Researcher: Which surface of the target does the nanobody cover?

Modeller: It covers helices and connecting loops near the C-terminal end of an integration host factor-like helix-two turn-helix domain-containing protein from Actinomycetota. Every structure and binding change here comes from a computer model assessing predicted interfaces, and none is measured.

Researcher: The target sequence is: MEVPPLTPEQRLAALDKAAETRRRRAELLQQLKSGQLHLSEVLAQRDDPVIARTRASVLLRALPGIGEAKAARAMADIGIAPSRRVRGLGVHQTAALIALFG

The starting nanobody, numbered sequentially rather than by an antibody scheme, is: QVQLVESGGGLVQPGGSLRLSCAASGFIPSIKNMAWFRQAPGKEREGVSWLFIRIGVTTYVDSVKDRFTISRHNANNTVYLQMNMLKPEDTAIYYCAALDPSSPGDGAEDFDYWGQGTQVTVSS

The predicted pose of the binder on its target:
Amino acid sequence: MEVPPLTPEQRLAALDKAAETRRRRAELLQQLKSGQLHLSEVLAQRDDPVIARTRASVLLRALPGIGEAKAARAMADIGIAPSRRVRGLGVHQTAALIALFG
Amino acid sequence: QVQLVESGGGLVQPGGSLRLSCAASGFIPSIKNMAWFRQAPGKEREGVSWLFIRIGVTTYVDSVKDRFTISRHNANNTVYLQMNMLKPEDTAIYYCAALDPSSPGDGAEDFDYWGQGTQVTVSS
């Protein structure tokens, strides 16, 4: 079975959307790093496709003072798989992350 | 290899209290999360309360918040569910569950070990 190729118009739209997604995620992560945005505020917006598709570990590592080791340890202690995206977090796993990081 | 045994269920009047116990035995040091679930007749099993053991965080479904308290005794690997202000809507079979470190979520399908359940009936 062959997947139809994108038209030129569809290809340009996909590139624009991808660029917007990367820009929006970078802005999100910068706001987390600077403390302008709290983890709880980001997770409250989990219906946003940019946030929903972002890995939980990426959000945690963006927080001030939280590196790869601390993020991985917190996720392991809660029982969150290393590759878990925000959309895949359980409601109570989300509450536990907020309790730890605010 | 982990075995869970619930106790403390029974019949109680609305407004009353019950304390459920879940005694865990076997390979306990690997367990990270314990939870209480319940299943009312004709309904899907739903989560009630979660205890994230290593971080000491407890969470609750909104319908039982401020009425139910999950706790753990450090020395005996027993988890409790104190249920206060019981309502007829709380009538269900209550199950204790435990999560192995490799499980991906916090829903019923993600928990590895289950007790046999204990009946709680709140009768007006």

The first round pairs K32R in CDR1 with I55F in CDR2. The starting design has no reliable pose, so neither old residue has known contacts. Is this variant worth pursuing for binding?

Modeller: No, it is predicted to bind worse. One substitution keeps a positive charge and the other enlarges a hydrophobic side chain, but without a dependable pose for either design, contacts can't explain the drop.

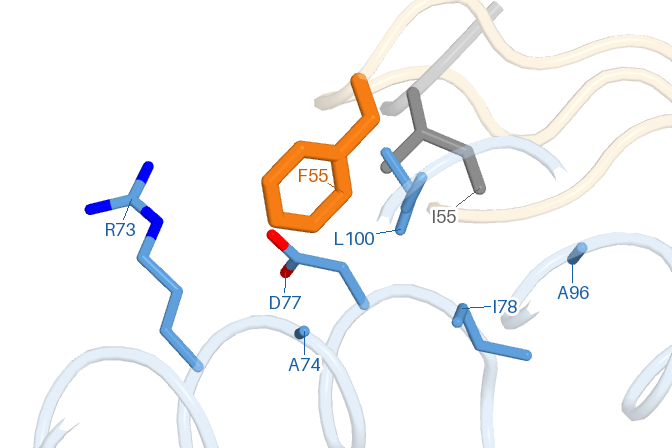
I55F near target Asp77, Ile78 and Leu100, with the old side chain gray, the new one orange and target residues blue. In every panel, a dashed line is a polar contact in that particular model; some don't hold up in repeat predictions, and the text doesn't count them.

Researcher: Back on the starting design, CDR3's Ser102 has no assignable contacts either. Does S102P make this a weaker binder?

Modeller: No, a stronger one in the prediction, and it becomes the running best. A credible pose appears, with Pro102 against target Ala81. Proline restricts the backbone, so it may hold CDR3 in a shape that suits this target loop.

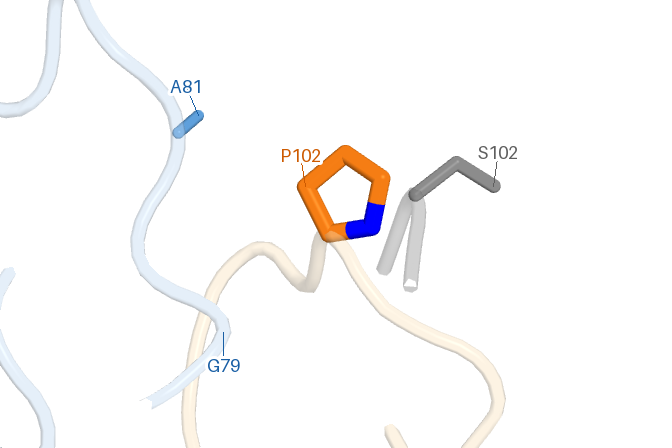
S102P beside target Gly79 and Ala81.

Researcher: Next come P29S in CDR1, I53P in CDR2 and P104S in CDR3. Pro29 and Ile53 make no consistent contact, while Pro104's backbone hydrogen-bonds to target Arg84. How does the set look for binding?

Modeller: Promising: predicted binding improves, and all three are carried forward. Ser29 and Pro53 also lack steady contacts, but Ser104 hydrogen-bonds to target Arg84 and packs against Ile80 and Ala81. The backbone bond to target Gly79 passes from binder Ser103 to Gly105, while binder Thr59 and Pro101 lose their packing. A more flexible CDR3 may settle better, though no substitution can take sole credit.

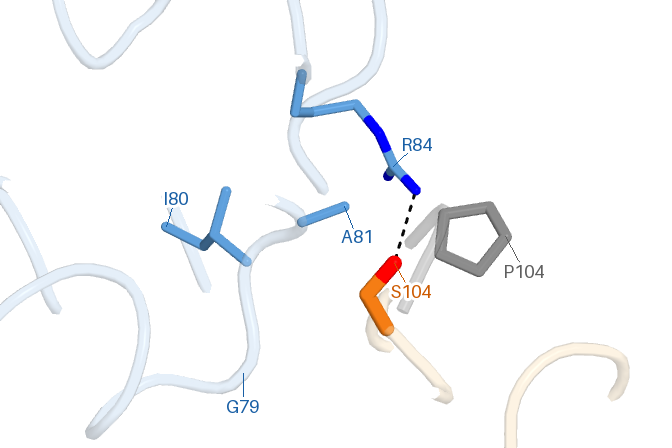
P104S with target Gly79, Ile80, Ala81 and Arg84.

Researcher: Now N33R, I55R and D106Y. CDR1's Asn33 hydrogen-bonds to the backbone of target Ile78, and Ile55 packs against target Ile78 and Leu100. CDR3's Asp106 rests on target Gly90, His92 and Gln93, bonding to the backbone of Val91 through Gln93. Does this variant bind more tightly than the running best?

Modeller: No, far less tightly by prediction, and no trustworthy pose remains. Aspartate suits the exposed backbone NH groups at the start of a helix, which tyrosine probably can't cap. Arginine at 55 also brings charge to a hydrophobic patch. Any of the three could be responsible.

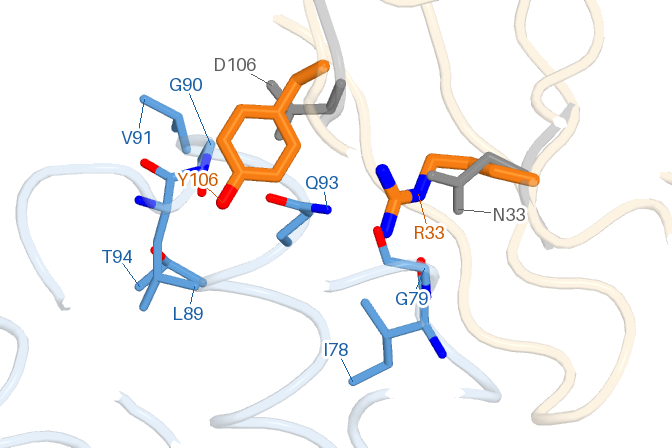
D106Y and N33R with target Ile78, Gly79, Gly90, Val91 and Gln93.

Researcher: I only have budget for variants that improve binding. CDR2's Val57 sits on target Ala96 and Ala99, and Ser104 contacts target Ile80, Ala81 and Arg84. Does V57R with S104P qualify?

Modeller: It doesn't; predicted binding falls steeply. Arg57 keeps only target Ala99, and Pro104 keeps only a backbone bond to target Arg84. The bond to target Gly79 reverts to binder Ser103. A long, charged side chain seems ill suited to the two alanines, though the proline may share the blame.

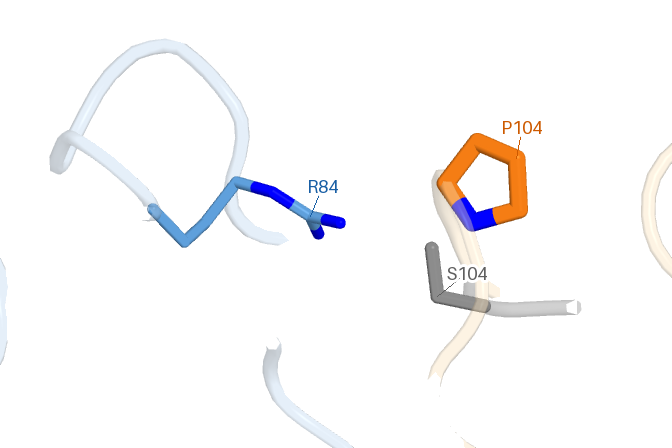
S104P beside target Arg84.

Researcher: Briefly: S104Q alone, replacing that same serine on target Ile80, Ala81 and Arg84, and binding?

Modeller: It impairs predicted binding. Gln104 bonds to target Arg84 through its backbone but loses the packing. Binder Pro101 and Pro102 gain contacts, and Ser103 again takes over the bond to target Gly79. The loop seems to accommodate a small side chain more comfortably here.

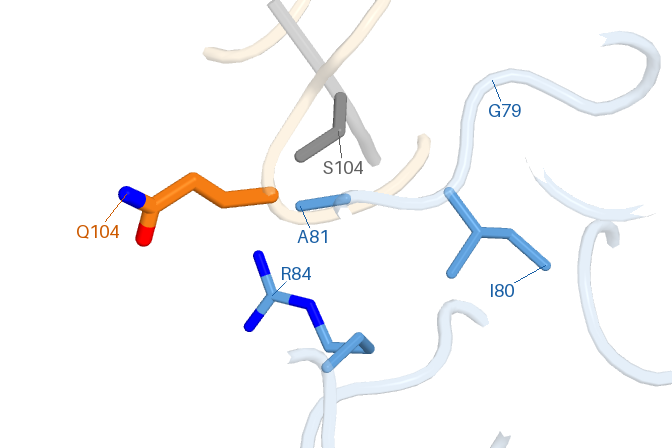
S104Q with target Gly79, Ile80, Ala81 and Arg84.

Researcher: CDR2's Arg54 packs against target Asp77 and forms a salt bridge with it, while CDR3's Gly105 makes the backbone bond to target Gly79. Is the R54L, G105M variant worth pursuing?

Modeller: No, it is predicted to bind much worse, and its placement becomes uncertain. Leucine can't complement the aspartate's charge, and methionine adds bulk where the backbones meet. Either could be costly.

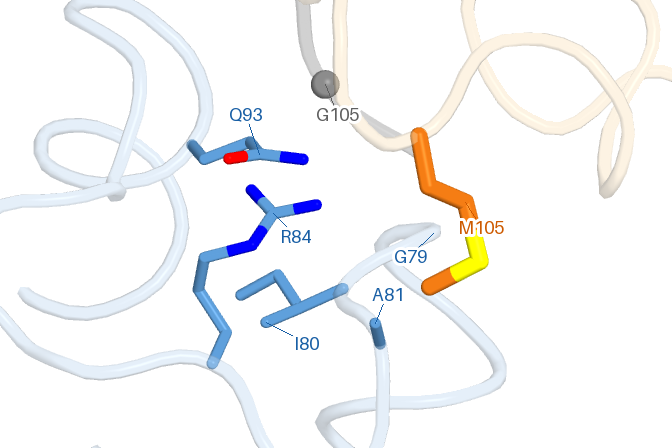
G105M near target Gly79, Ile80, Ala81, Arg84 and Gln93.

Researcher: Ile55 lies against target Ile78 and Leu100, and Ser104 against target Ile80, Ala81 and Arg84. Do I55R and S104N together weaken binding?

Modeller: Yes, the prediction is much weaker, with no dependable pose. Both variants carrying Arg55 behave this way, which suggests the hydrophobic patch tolerates charge poorly, although neither isolates that substitution.

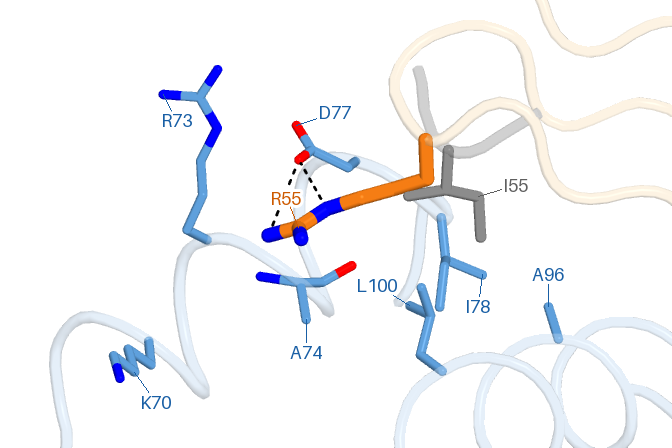
I55R near target Arg73, Asp77, Ile78 and Leu100.

Researcher: How does G105T look on its own, given the glycine's backbone bond to target Gly79?

Modeller: Poor; modelled binding deteriorates. Thr105 loses that bond and only grazes target Gly90 and Gln93. Binder Asn33 loses its bond to target Ile78, and Ser104 its packing. Glycine probably allows a close approach or backbone turn that a side chain disrupts, which would fit the methionine variant too.

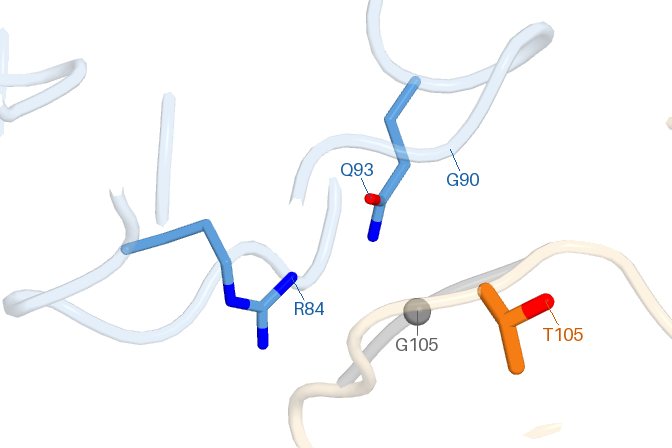
G105T with target Arg84, Gly90 and Gln93.

Researcher: Take N33I, V57I and S104P. Asn33 bonds to target Ile78, Val57 covers target Ala96 and Ala99, and Ser104 meets target Ile80, Ala81 and Arg84. Does this variant bind more tightly than the running best?

Modeller: No, it is expected to bind far less tightly, and the model can't place it reliably. Isoleucine at 33 has no side-chain hydrogen-bond donor, and proline at 104 stiffens the loop again. Their effects can't be separated from the extra bulk at 57.

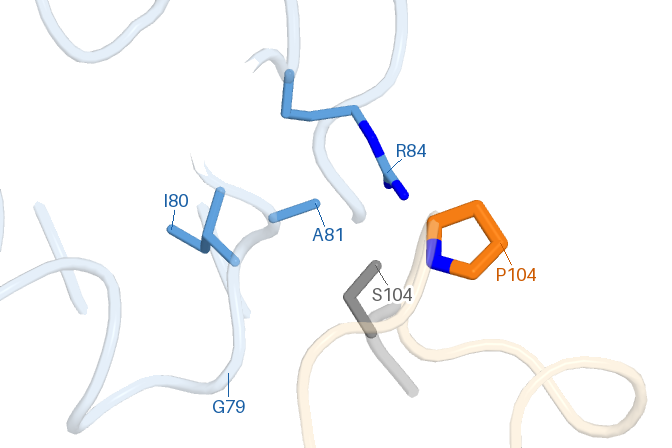
S104P near target Gly79, Ile80, Ala81 and Arg84.

Researcher: Ile55 touches target Ile78 and Leu100, and Asp106 caps the target helix beginning at Val91. Does I55V with D106N earn a place in my budget?

Modeller: It doesn't; computed binding drops sharply and the pose becomes unreliable. Both substitutions look conservative, but valine has less reach and asparagine lacks the negative charge that favors a helix's start. At least one of those features seems important.

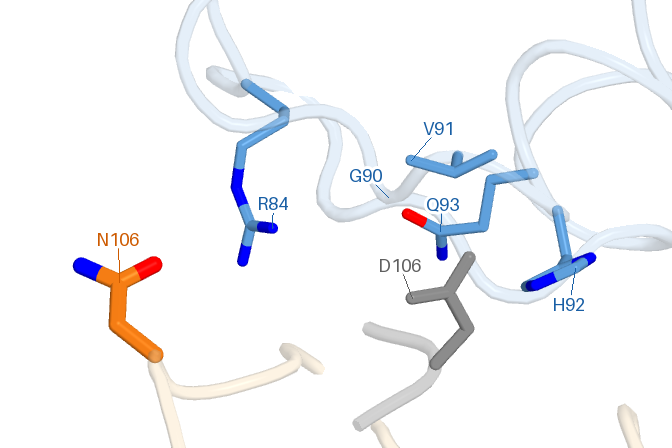
D106N with target Arg84, Gly90, Val91, His92 and Gln93.

Researcher: Neither Pro101 nor Gly107 in CDR3 touches the target consistently. Briefly: P101V plus G107Y, and binding?

Modeller: They improve predicted binding and join the running best. Neither new residue makes a steady contact, so the effect is probably indirect, through loop shape. Binder Pro102 regains target Ala81, and Ser103's backbone bonds to target Gly79 and Gln93. Meanwhile, binder Asn33's bond and Ser104's packing disappear, so neither appears essential.

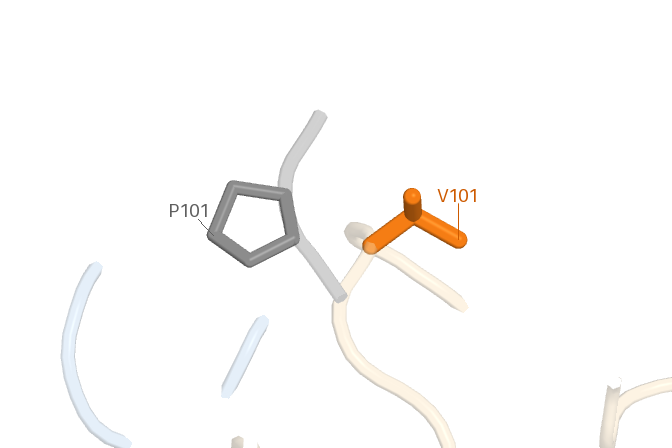
P101V, with no target residue close enough to be drawn.

Researcher: Arg54 has its packing and salt bridge with target Asp77, whereas CDR3's Asp100 has no regular partner. Is the R54K, D100E variant worth pursuing?

Modeller: Yes, it is predicted to bind better, and both are kept. Lys54 still packs against target Asp77, though without the salt bridge, and Glu100 makes no steady contact. Both charges are preserved, but the contacts don't explain the gain.

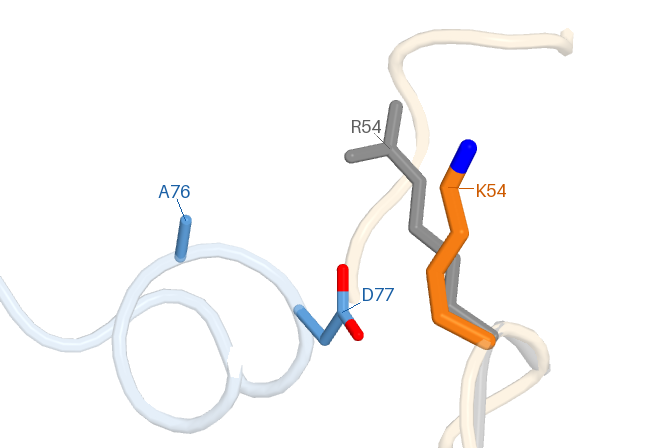
R54K beside target Ala76 and Asp77.

Researcher: Now V57F, T59Y and P102N. Val57 rests on target Ala96 and Ala99, CDR2's Thr59 packs against and hydrogen-bonds to target His92, and Pro102 touches target Ala81. Do these make a weaker binder?

Modeller: Yes, weaker in the prediction, despite added contacts. Both aromatic rings reach target Ala95, Asn102 adds target Gly79 and a backbone bond to Arg84, and binder Asp106 gains a bond to target His92. However, Tyr59 loses the hydrogen bond to that histidine, and binder Ser103 loses its bond to target Gly79. Those losses, or the proline's rigidity, may outweigh the extra packing.

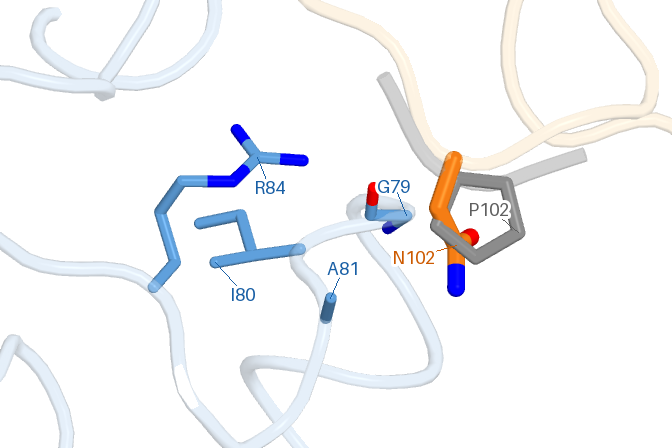
P102N with target Gly79, Ile80, Ala81 and Arg84.

Researcher: CDR2's Phe52 packs against target Ile78, His92, Gln93 and Ala96, and Ser103's backbone bonds to target Gly79 and Gln93. How do F52H and S103N look?

Modeller: Very poor; predicted binding deteriorates greatly. Asn103 keeps both backbone bonds. His52 bonds to the backbone of target His92 but packs only against Ala96, and binder Thr59 loses its packing on that target histidine. The smaller, more polar ring is the likelier cause, though it isn't tested alone.

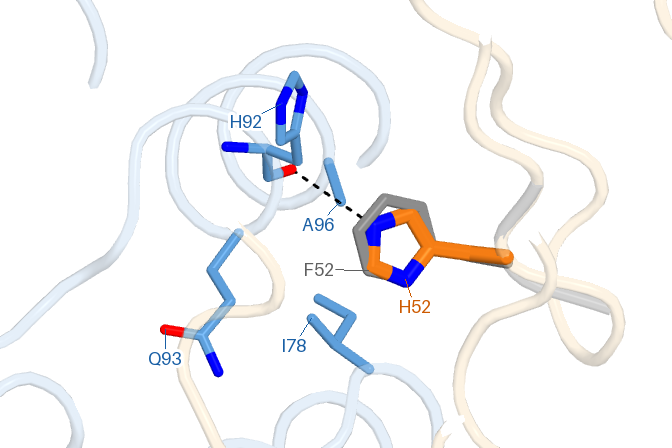
F52H with target Ile78, His92, Gln93 and Ala96.

Researcher: Ser104 now only brushes target Arg84, Gly88, Gly90 and Gln93. Does the S104D variant bind more tightly than the running best?

Modeller: No, much less tightly in the model. Asp104 packs against target Gly90 but forms no salt bridge with Arg84. The contacts don't account for so large a drop; perhaps the carboxylate is poorly solvated or is repelled by binder Asp106.

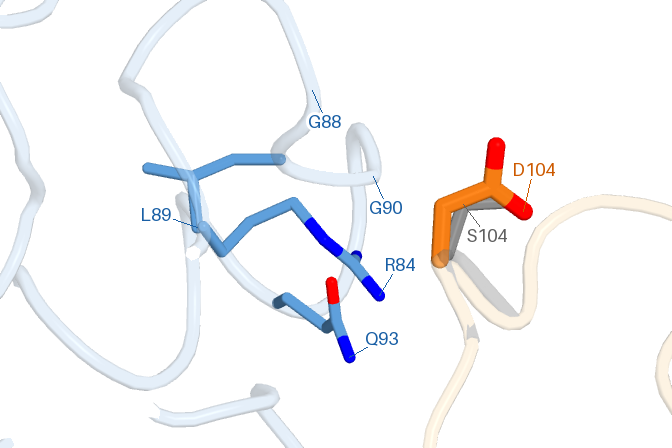
S104D with target Arg84, Gly88, Leu89, Gly90 and Gln93.

Researcher: Val57 covers target Ala96 and Ala99, and Thr59 holds target His92. Asp106 packs against target Gly90 and Val91, bonding to the latter's backbone. Does the combination of V57L, T59S and D106N qualify for my budget?

Modeller: It doesn't; predicted binding goes down a long way. Leu57 and Ser59 keep the same partners, and Asn106 loses only its packing on target Val91. Such small contact changes explain little. Lost charge at the helix start would fit every variant at 106, but each includes other substitutions.

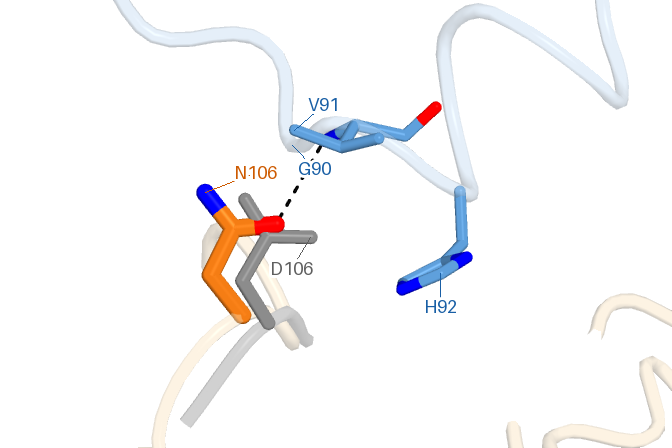
D106N with target Gly90, Val91 and His92.

Researcher: Briefly: I55S alone, replacing the isoleucine on target Ile78 and Leu100, and binding?

Modeller: It severely impairs predicted binding. Ser55 makes no lasting contact, and the pose shifts. This isolates position 55 and suggests that its hydrophobic packing helps anchor the nanobody.

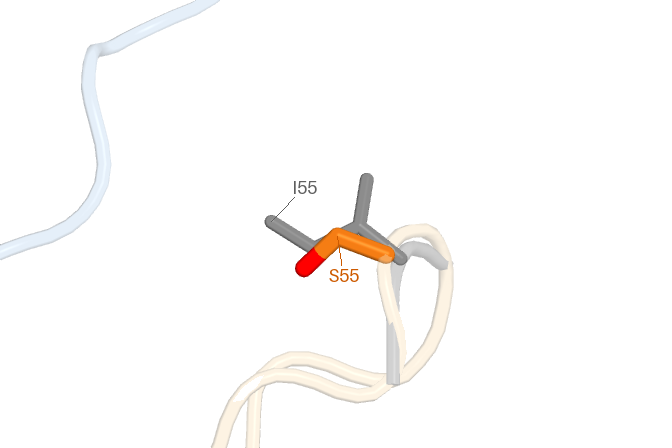
I55S, with no target residue close enough to be drawn.

Researcher: Which design is best overall?

Modeller: The one carrying P29S, I53P, R54K, D100E, P101V, S102P, P104S and G107Y. It is predicted to bind far better than the start, with a confidently modelled interface. Its sequence is: QVQLVESGGGLVQPGGSLRLSCAASGFISSIKNMAWFRQAPGKEREGVSWLFPKIGVTTYVDSVKDRFTISRHNANNTVYLQMNMLKPEDTAIYYCAALEVPSSGDYAEDFDYWGQGTQVTVSS

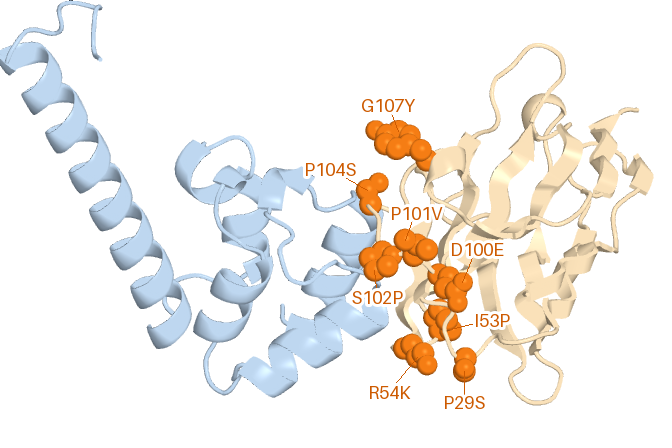
The final complex, with the target pale blue, the binder pale orange and side chains that differ from the start as orange spheres.

Researcher: So what does this target want from a binder?

Modeller: The predictions favor a hydrophobic CDR2 face: Phe52 against target Ile78, His92, Gln93 and Ala96, Ile55 on target Ile78 and Leu100, and a compact Val57 over target Ala96 and Ala99. Around it, binder Trp50 and Thr59 meet target His92, Lys54 lies against target Asp77, and Lys32 bonds to the backbone of target Ala76 and packs on Gly79.

In CDR3, they favor a rigid Pro102 on target Ala81, Ser103's backbone bonded to target Gly79 and Gln93, serine at 104, glycine at 105, and aspartate at 106 capping the helix at target Val91.

They disfavor polar or charged replacements on the hydrophobic face, larger side chains at 104 and 105, and loss of the charge at 106. The evidence is firmest for 55, 102, 104 and 105, where single substitutions isolate the effect.